Reshaping a minibinder against ribonuclease H

A methionine on a helix of ribonuclease H from Gammaproteobacteria offers a flexible, oily side chain at a site otherwise rich in polar groups. Our binder is a miniprotein of 70 residues. All structures and outcomes here come from computation, with nothing measured at the bench.

Target sequence: MAAPSEVNQVISFDIYTDGGYFEKHDLGGWGSVIYQQDVESIRVSGWQKKTCSLEMELKASLNGLKQIEELLSKAMQTRPSLESSIACSTAQYSITLYTDSRILIEGLSQKIHLWRAKNWIHKSGNPVKFRCLWEQIEQLTLVNHVHWKWVKGHNGNRGNTLADGLARAAVINKLTSAHL

Starting binder: NEEKKHIARQMENILEAARYGRLDLTRVAFDRFLLFNPEFFKNSKELKELYEEFKKEIEEIIKEKEKKEQ

Structure prediction before any mutation:
Amino acid sequence: MAAPSEVNQVISFDIYTDGGYFEKHDLGGWGSVIYQQDVESIRVSGWQKKTCSLEMELKASLNGLKQIEELLSKAMQTRPSLESSIACSTAQYSITLYTDSRILIEGLSQKIHLWRAKNWIHKSGNPVKFRCLWEQIEQLTLVNHVHWKWVKGHNGNRGNTLADGLARAAVINKLTSAHL
Amino acid sequence: NEEKKHIARQMENILEAARYGRLDLTRVAFDRFLLFNPEFFKNSKELKELYEEFKKEIEEIIKEKEKKEQ
Repeated sequence: MAAPSEVNQVISFDIYTDGGYFEKHDLGGWGSVIYQQDVESIRVSGWQKKTCSLEMELKASLNGLKQIEELLSKAMQTRPSLESSIACSTAQYSITLYTDSRILIEGLSQKIHLWRAKNWIHKSGNPVKFRCLWEQIEQLTLVNHVHWKWVKGHNGNRGNTLADGLARAAVINKLTSAHL
Repeated sequence: NEEKKHIARQMENILEAARYGRLDLTRVAFDRFLLFNPEFFKNSKELKELYEEFKKEIEEIIKEKEKKEQ
């Protein structure tokens, strides 16, 4: 007799993010690439003047997380709640965000709790930069159960390479449009 | 088992949100945990008991936080 069906499947999302700052032009770029079941699904990118690498890394992550929130919100509108339907569907979601920024990993896992306890002020008396971005990223991470994973940049990872390319392309396109 | 580790991580996220006073986010995270893990309800007496204990712990944390904030 055949084993019971393997209908309990995990639907995986992998978010690859990267941000960069081009000091010569005072321009930053960010990019995010989302894979669903190892198939590329979404690309988003942007640019910003008067910024820094940290802000671009944060924006890459935030915008990638917003895409996931939109997908999940849409999926939930088309699925009955567990209370109204004990499911014929047994899908489980798994969401991982990849970054090559140790600052983001440490910020979300450890420092954000310390910052909150000190009302977002460093011991120096200076405010912690980008509080609003950090708080939005934390919110989306918590509600969607996102697992954060560090990766070494360009270490054979196609998603990270693509996100880096999107960040660079956003800046290049801005520069090219300015000359037209 | 990777599935059990994944579920445990999600439960830890919910407890963390509750302990840091993010109560509105705690409710959303809990609802999504249930939707993301529908097999959680299919199951053995053991899992049902675990769910009830987990739910009680969350409610106790929420109640203690709301009491202190009054």

Initially, the binder's first helix lays Gln10 and Ile14 against target His145, and Glu16 and Tyr20 against target His113. Its second helix brings Leu25 to target Gln139 and Val143, and Arg32 and Phe36 to that methionine, Met76. Each trial alters the template, meaning the best design so far, and all replacements are in the binder.

Trial 1 makes I14L and R22Y, and predicted binding seems far stronger than for the starting design. In the binder's loop, Arg22 paired with target Glu138 but sat near the like charge of target Arg116. Tyr22 hydrogen-bonds to Glu138 and lies against Glu135 and Gln139, plausibly keeping a polar link without the repulsion. The pose shifts: Leu14 meets target Val143 instead of His145, and the first helix leaves His113 for Leu142. The credit cannot be divided, and both replacements enter the template.

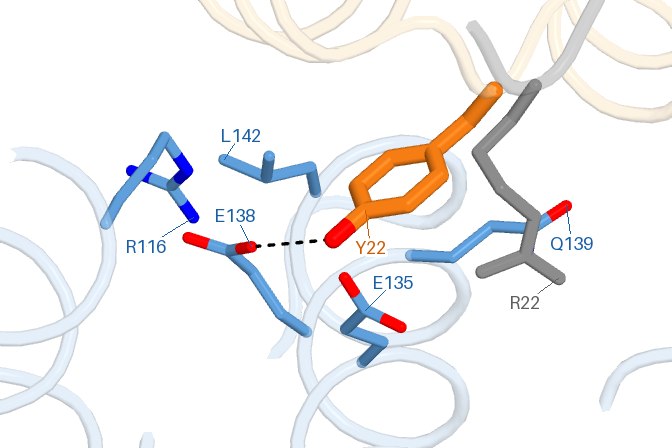
R22Y near target Arg116, Glu138 and Gln139, with the old binder laid onto the new pose, the old side chain gray, the new one orange and target residues blue. These views use one predicted model apiece and draw its polar contacts as dashes; a bond that most other predictions lack is treated as absent in the text.

Trial 2 brings Y20K and R32M, and the binder shows a large predicted loss of affinity relative to the template. Binder Tyr20 hydrogen-bonded to target Arg116, while binder Arg32 formed a salt bridge with Glu69, hydrogen-bonded to Asn144 and leaned on Leu72 and Met76. Methionine could mimic arginine's greasy stem but not its charged tip. The variant has no reliable placement, so its contacts are unknown.

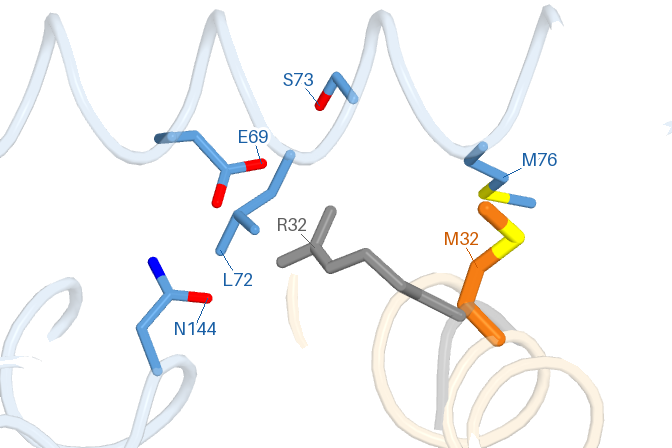
R32M overlaid on the template's pose, near target Glu69, Met76 and Asn144.

Trial 3 combines V28I, R32L and F36Y, which the model suggests leave affinity far lower than before. Binder Val28 only grazed target Glu69, but Phe36 nestled among target Ala75, Met76, Arg79, Ala91 and Tyr93. Tyrosine adds a hydroxyl that may fit poorly there, and leucine cannot make the polar links of Arg32. With no trustworthy pose, either explanation is conjecture.

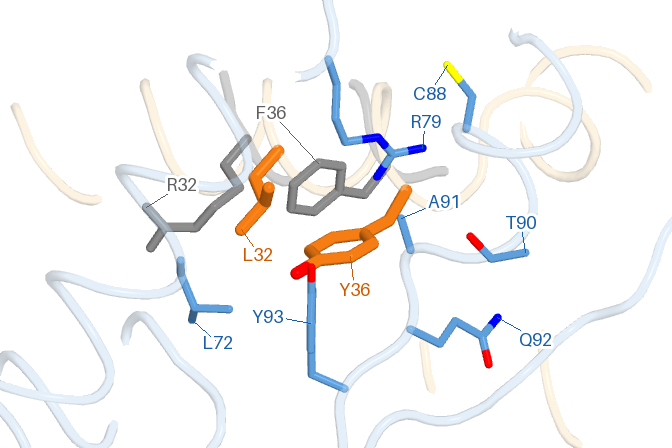
F36Y and R32L overlaid on the template's pose, near target Leu72, Arg79 and Tyr93.

Trial 4 pairs Y20K with L25R, and my guess from the modelling is that they weaken binding. Binder Lys20 gains a salt bridge to target Glu138 but crowds the positive Arg116. Binder Arg25 keeps leucine's contacts with target Gln139, Leu140 and Val143 and pairs with Glu69, while binder Arg32 loses its own bridge to that glutamate. The new ion pairs may simply come at too high a price.

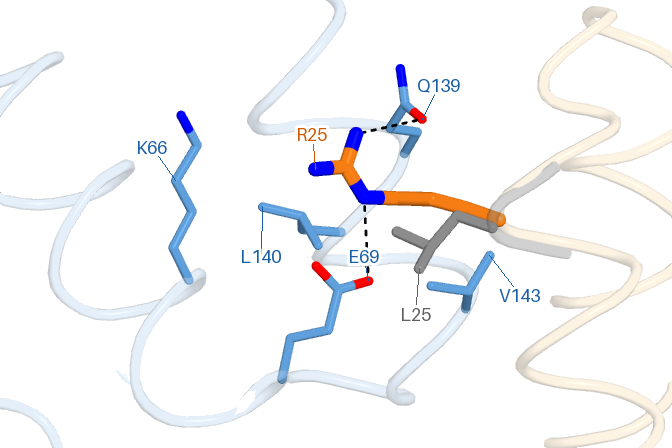
L25R beside target Glu69, Gln139, Leu140 and Val143.

Trial 5 introduces E16R and R32K, and computed binding comes out much weaker than for the template. The binder adopts a different pose altogether. Its residue 16 leaves target Leu142 for Thr176, and Lys32 hydrogen-bonds to target His154, near the like charge of Arg168. Keeping a positive charge at position 32 does not preserve the site here, though the charge reversal at 16 could be responsible.

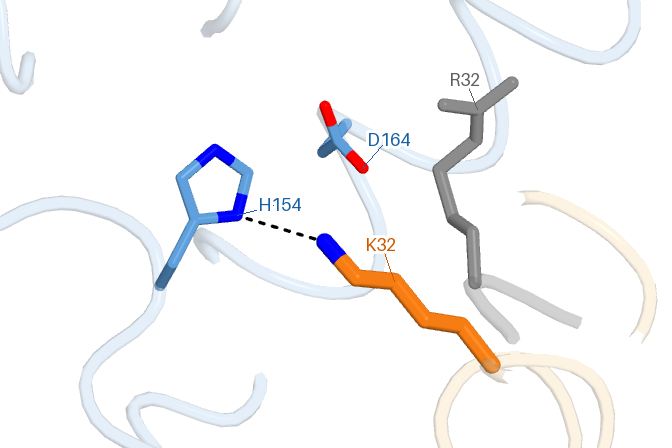
R32K near target His154 and Asp164, with the old binder laid onto the new pose.

Trial 6 makes F36E and E39L, and predicted binding seems far below the template's. Binder Glu39 had no lasting partner, whereas the Phe36 ring lay against target Met76 and Tyr93. A carboxylate is probably costly to bury there, even with target Arg79 nearby, but no dependable pose emerges to show it.

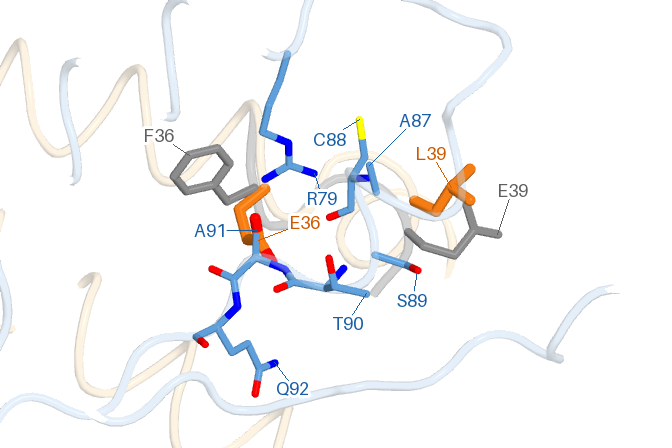
F36E and E39L overlaid on the template's pose, near target Arg79, Thr90 and Ala91.

Trial 7 brings Q10K, R32Y and N37T, with a steep predicted loss of affinity. Binder Gln10 rested against target His145, and Asn37 just brushed target Gln92. Tyrosine at 32 offers bulk and a hydroxyl but no charge for target Glu69. That may matter, although the variant cannot be placed with any certainty.

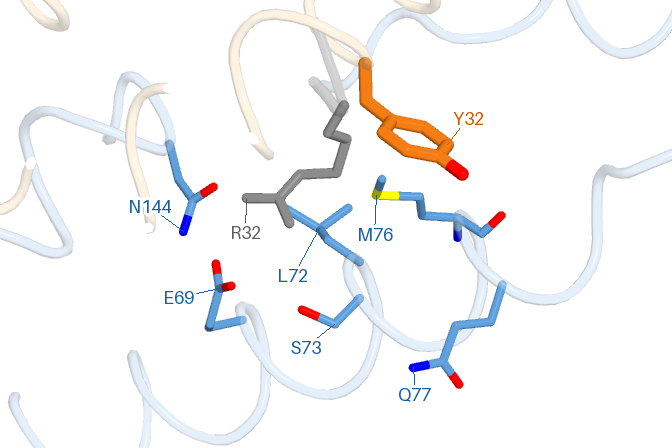
R32Y overlaid on the template's pose, near target Glu69, Leu72 and Met76.

Trial 8 combines R9K, F36K and P38H, and the model suggests that affinity ends up much lower. Binder Arg9 touched target His145, and Pro38 skimmed target Cys88. Lysine at 36 would swap a broad ring for a slender chain and bring positive charge toward target Arg79. That looks unfavorable, but the complex is too uncertain to inspect.

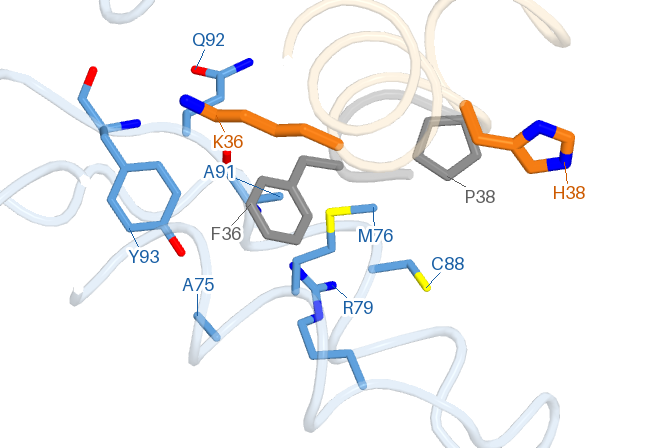
F36K and P38H overlaid on the template's pose, near target Met76, Arg79 and Cys88.

Trial 9 pairs Q10A with Y22H, which I expect to weaken binding greatly. Binder Ala10 hardly reaches target His145, and His22 keeps none of tyrosine's hold on target Glu135, Glu138 and Gln139. The pose slips, parting binder Glu16 from target Leu142 and binder Leu25 from Val143. Both replacements shorten a side chain, so lost reach is a reasonable reading.

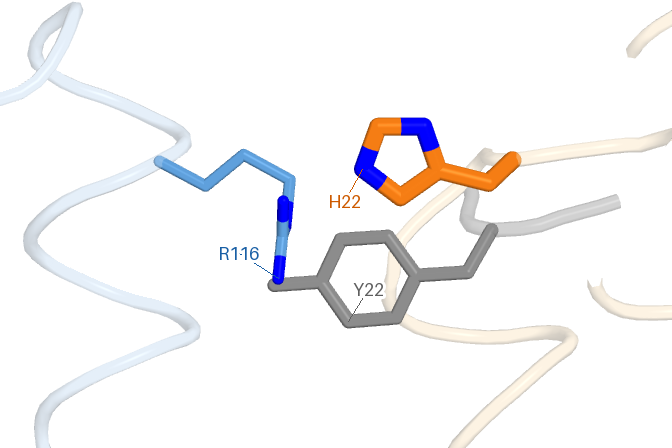
Y22H near target Arg116, with the old binder laid onto the new pose.

Trial 10 introduces E3Y, L14Y and F36Y, and modelled binding comes out far weaker. Binder Glu3 had no regular contact, but Leu14 sat against target Val143 and Phe36 against Met76 and its neighbors. Tyrosine may be too large or too polar for either spot. No convincing pose is available to separate those possibilities.

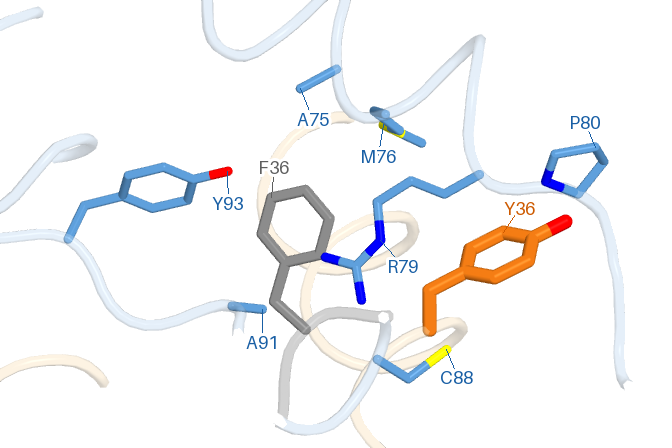
F36Y overlaid on the template's pose, near target Met76, Arg79 and Tyr93.

Trial 11 makes Y22N, D31K and R32Y, and predicted binding seems much poorer than the template's. Binder Asp31 was only marginally in touch with target Met76. The other changes remove the ring lying along target Glu138 and Gln139 and the arginine paired with Glu69. Either loss could be serious, and the model settles on no credible arrangement.

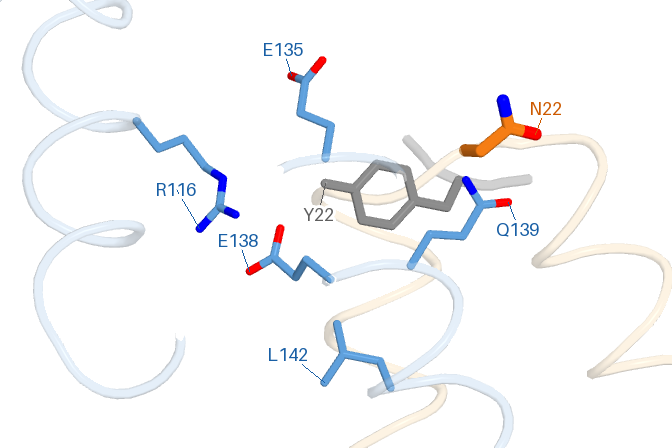
Y22N overlaid on the template's pose, near target Glu135, Glu138 and Gln139.

Trial 12 brings L25K, L35F and P38K, and the binder shows a predicted gain in affinity. Binder Lys25 gives up target Val143 but keeps its stem against Gln139 and Leu140 and forms a salt bridge with Glu69. Unlike Arg25 earlier, it does so with no apparent loss of the Arg32 bridge. Binder Phe35 extends leucine's contact with target Met76 to Pro80, while Lys38 finds no stable partner. Elsewhere, binder His6 hydrogen-bonds to the backbone of target Tyr93, and Phe40 meets Gln92. Any of these gains may contribute, and all three replacements join the template.

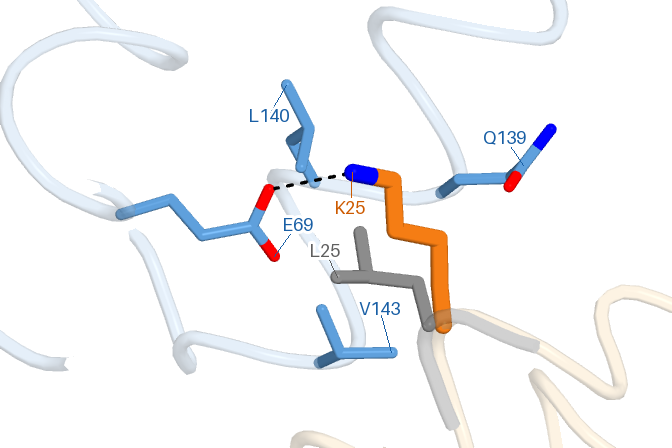
L25K beside target Glu69, Gln139, Leu140 and Val143.

Trial 13 combines K25F, A29S and N37E, which the model suggests leave affinity far lower. Phenylalanine forfeits the binder's Lys25 bridge to target Glu69, serine puts a hydroxyl where Ala29 touched target Val143, and glutamate replaces the amide that hydrogen-bonded to target Gln92. The variant's position is unresolved, and so is the cause.

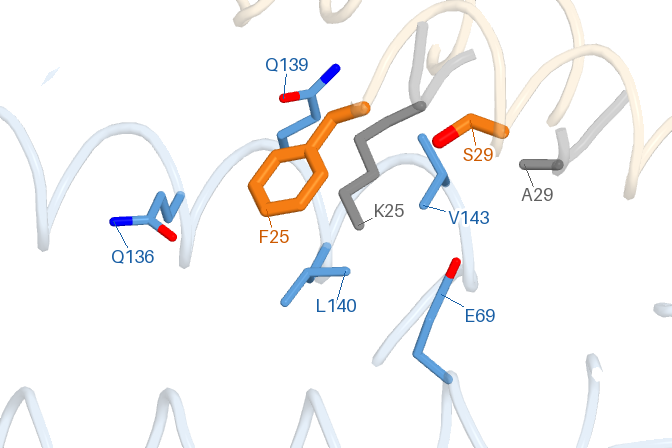
K25F and A29S near target Glu69, Gln139 and Val143.

Trial 14 introduces E3T, Y20L and A29G, and my reading of the prediction is that they strengthen binding. Binder Leu20 still rests on target Arg116 but loses tyrosine's hydrogen bond and its contacts with Glu138 and Leu142. Binder Gly29 scarcely meets target Val143, and Thr3 lightly touches target Glu6, Val7 and Gln92. Binder Arg32 now also reaches target Tyr93. Smaller side chains might let the helices seat better, but the contacts do not really explain the gain. The template takes all three.

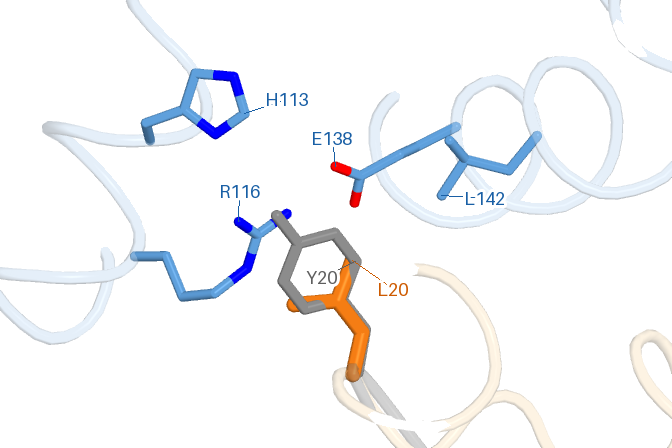
Y20L beside target His113, Arg116, Glu138 and Leu142.

Trial 15 makes F36M, N37Q and F40L, and computed binding comes out weaker. Binder Met36 keeps target Tyr93 but loses Leu72. Gln37 preserves the hydrogen bond to target Gln92, from which Leu40 largely withdraws. The binder also loses its His6 hydrogen bond, its Arg9 contact and its Arg32 salt bridge, so giving up the rings may loosen the wider interface.

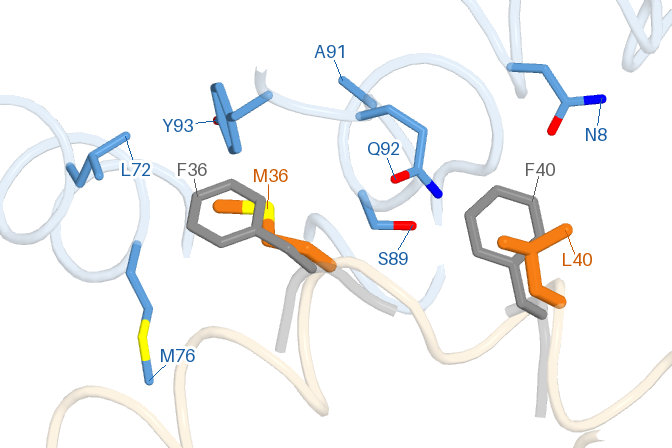
F36M and F40L beside target Leu72, Gln92 and Tyr93.

Trial 16 pairs N13W with K25Y, and predicted binding seems lower than for the template. Binder Trp13 spreads over target Thr141, Leu142, His145 and Val146 but drops asparagine's hydrogen bond to His145. Binder Tyr25 picks up target Val143 and surrenders the bridge to Glu69. The added surface apparently fails to repay the lost polar links.

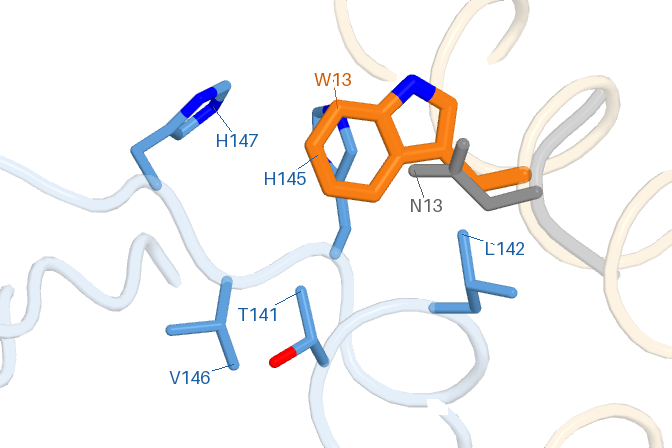
N13W beside target Thr141, Leu142, His145 and Val146.

Trial 17 brings E2I, L14K and E39Q, with a predicted loss of affinity. Binder residue 2 loses its faint contact with target Glu6. Lys14 stays against target Val143 and hydrogen-bonds to its backbone, while binder Gln39 bonds to the backbone of Thr90 but leaves Ser89. The His6 bond to target Tyr93 disappears. Placing a charge by the valine may be costly, though the contacts give no clear answer.

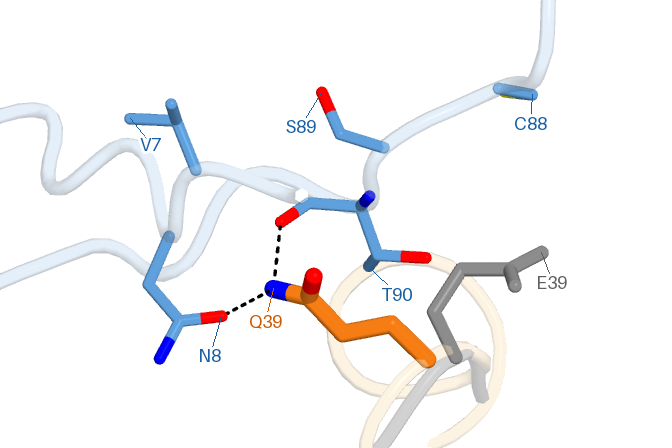
E39Q beside target Cys88, Ser89 and Thr90.

Trial 18 combines H6I and A17L, and the model suggests that affinity stays about where it was. Binder Ile6 cannot make histidine's hydrogen bond to target Tyr93. Binder Leu17 reaches beyond target Leu142 to Gln139 and Val143, but binder Leu14 loses Val143. Gains and losses perhaps cancel, and the template is unchanged.

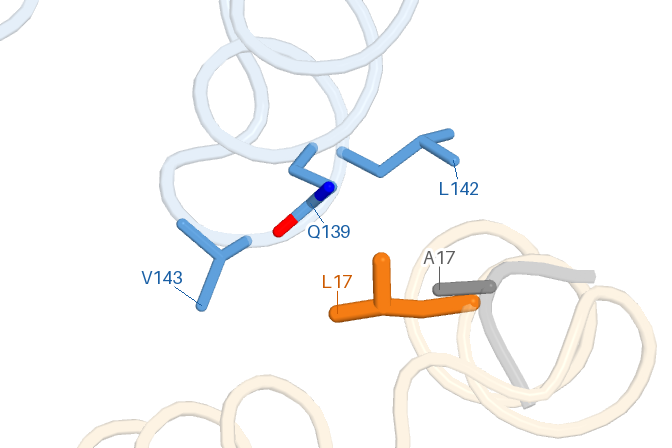
A17L beside target Gln139, Leu142 and Val143.

The best design is therefore that of trial 14, carrying E3T, I14L, Y20L, R22Y, L25K, A29G, L35F and P38K. Its interface is modelled with confidence, and it is predicted to bind far better than the start.

Final binder: NETKKHIARQMENLLEAARLGYLDKTRVGFDRFLFFNKEFFKNSKELKELYEEFKKEIEEIIKEKEKKEQ

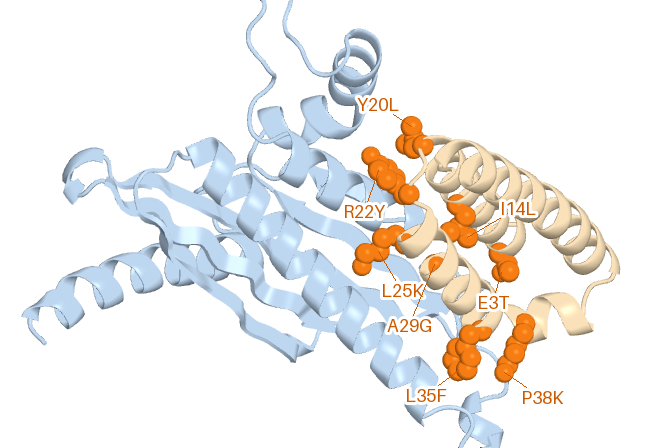
The whole final complex, with the target pale blue, the binder pale orange and side chains that differ from the start as orange spheres.

Although no replacement was tested alone, the predictions favor a consistent arrangement. On the binder's second helix, they favor arginine at 32, spanning target Glu69, Asn144 and the hydrophobic patch around Met76, and phenylalanine at 36 against Leu72 and Tyr93. Every variant altering either fared worse. Lysine at 25 offers another partner for Glu69, while phenylalanines at 35 and 40 cover target Met76 and Gln92.

In the binder's loop they favor tyrosine at 22, long enough to engage target Glu138 and uncharged beside Arg116. On the first helix they favor leucine at 14 against target Val143, glutamine at 10 and asparagine at 13 by His145, and a neutral side chain at 20, where leucine suffices. They argue against positive charge near Arg116, a charge or hydroxyl at 36, shorter side chains at 22, and bulky rings at 13 or 25 that trade polar links for surface.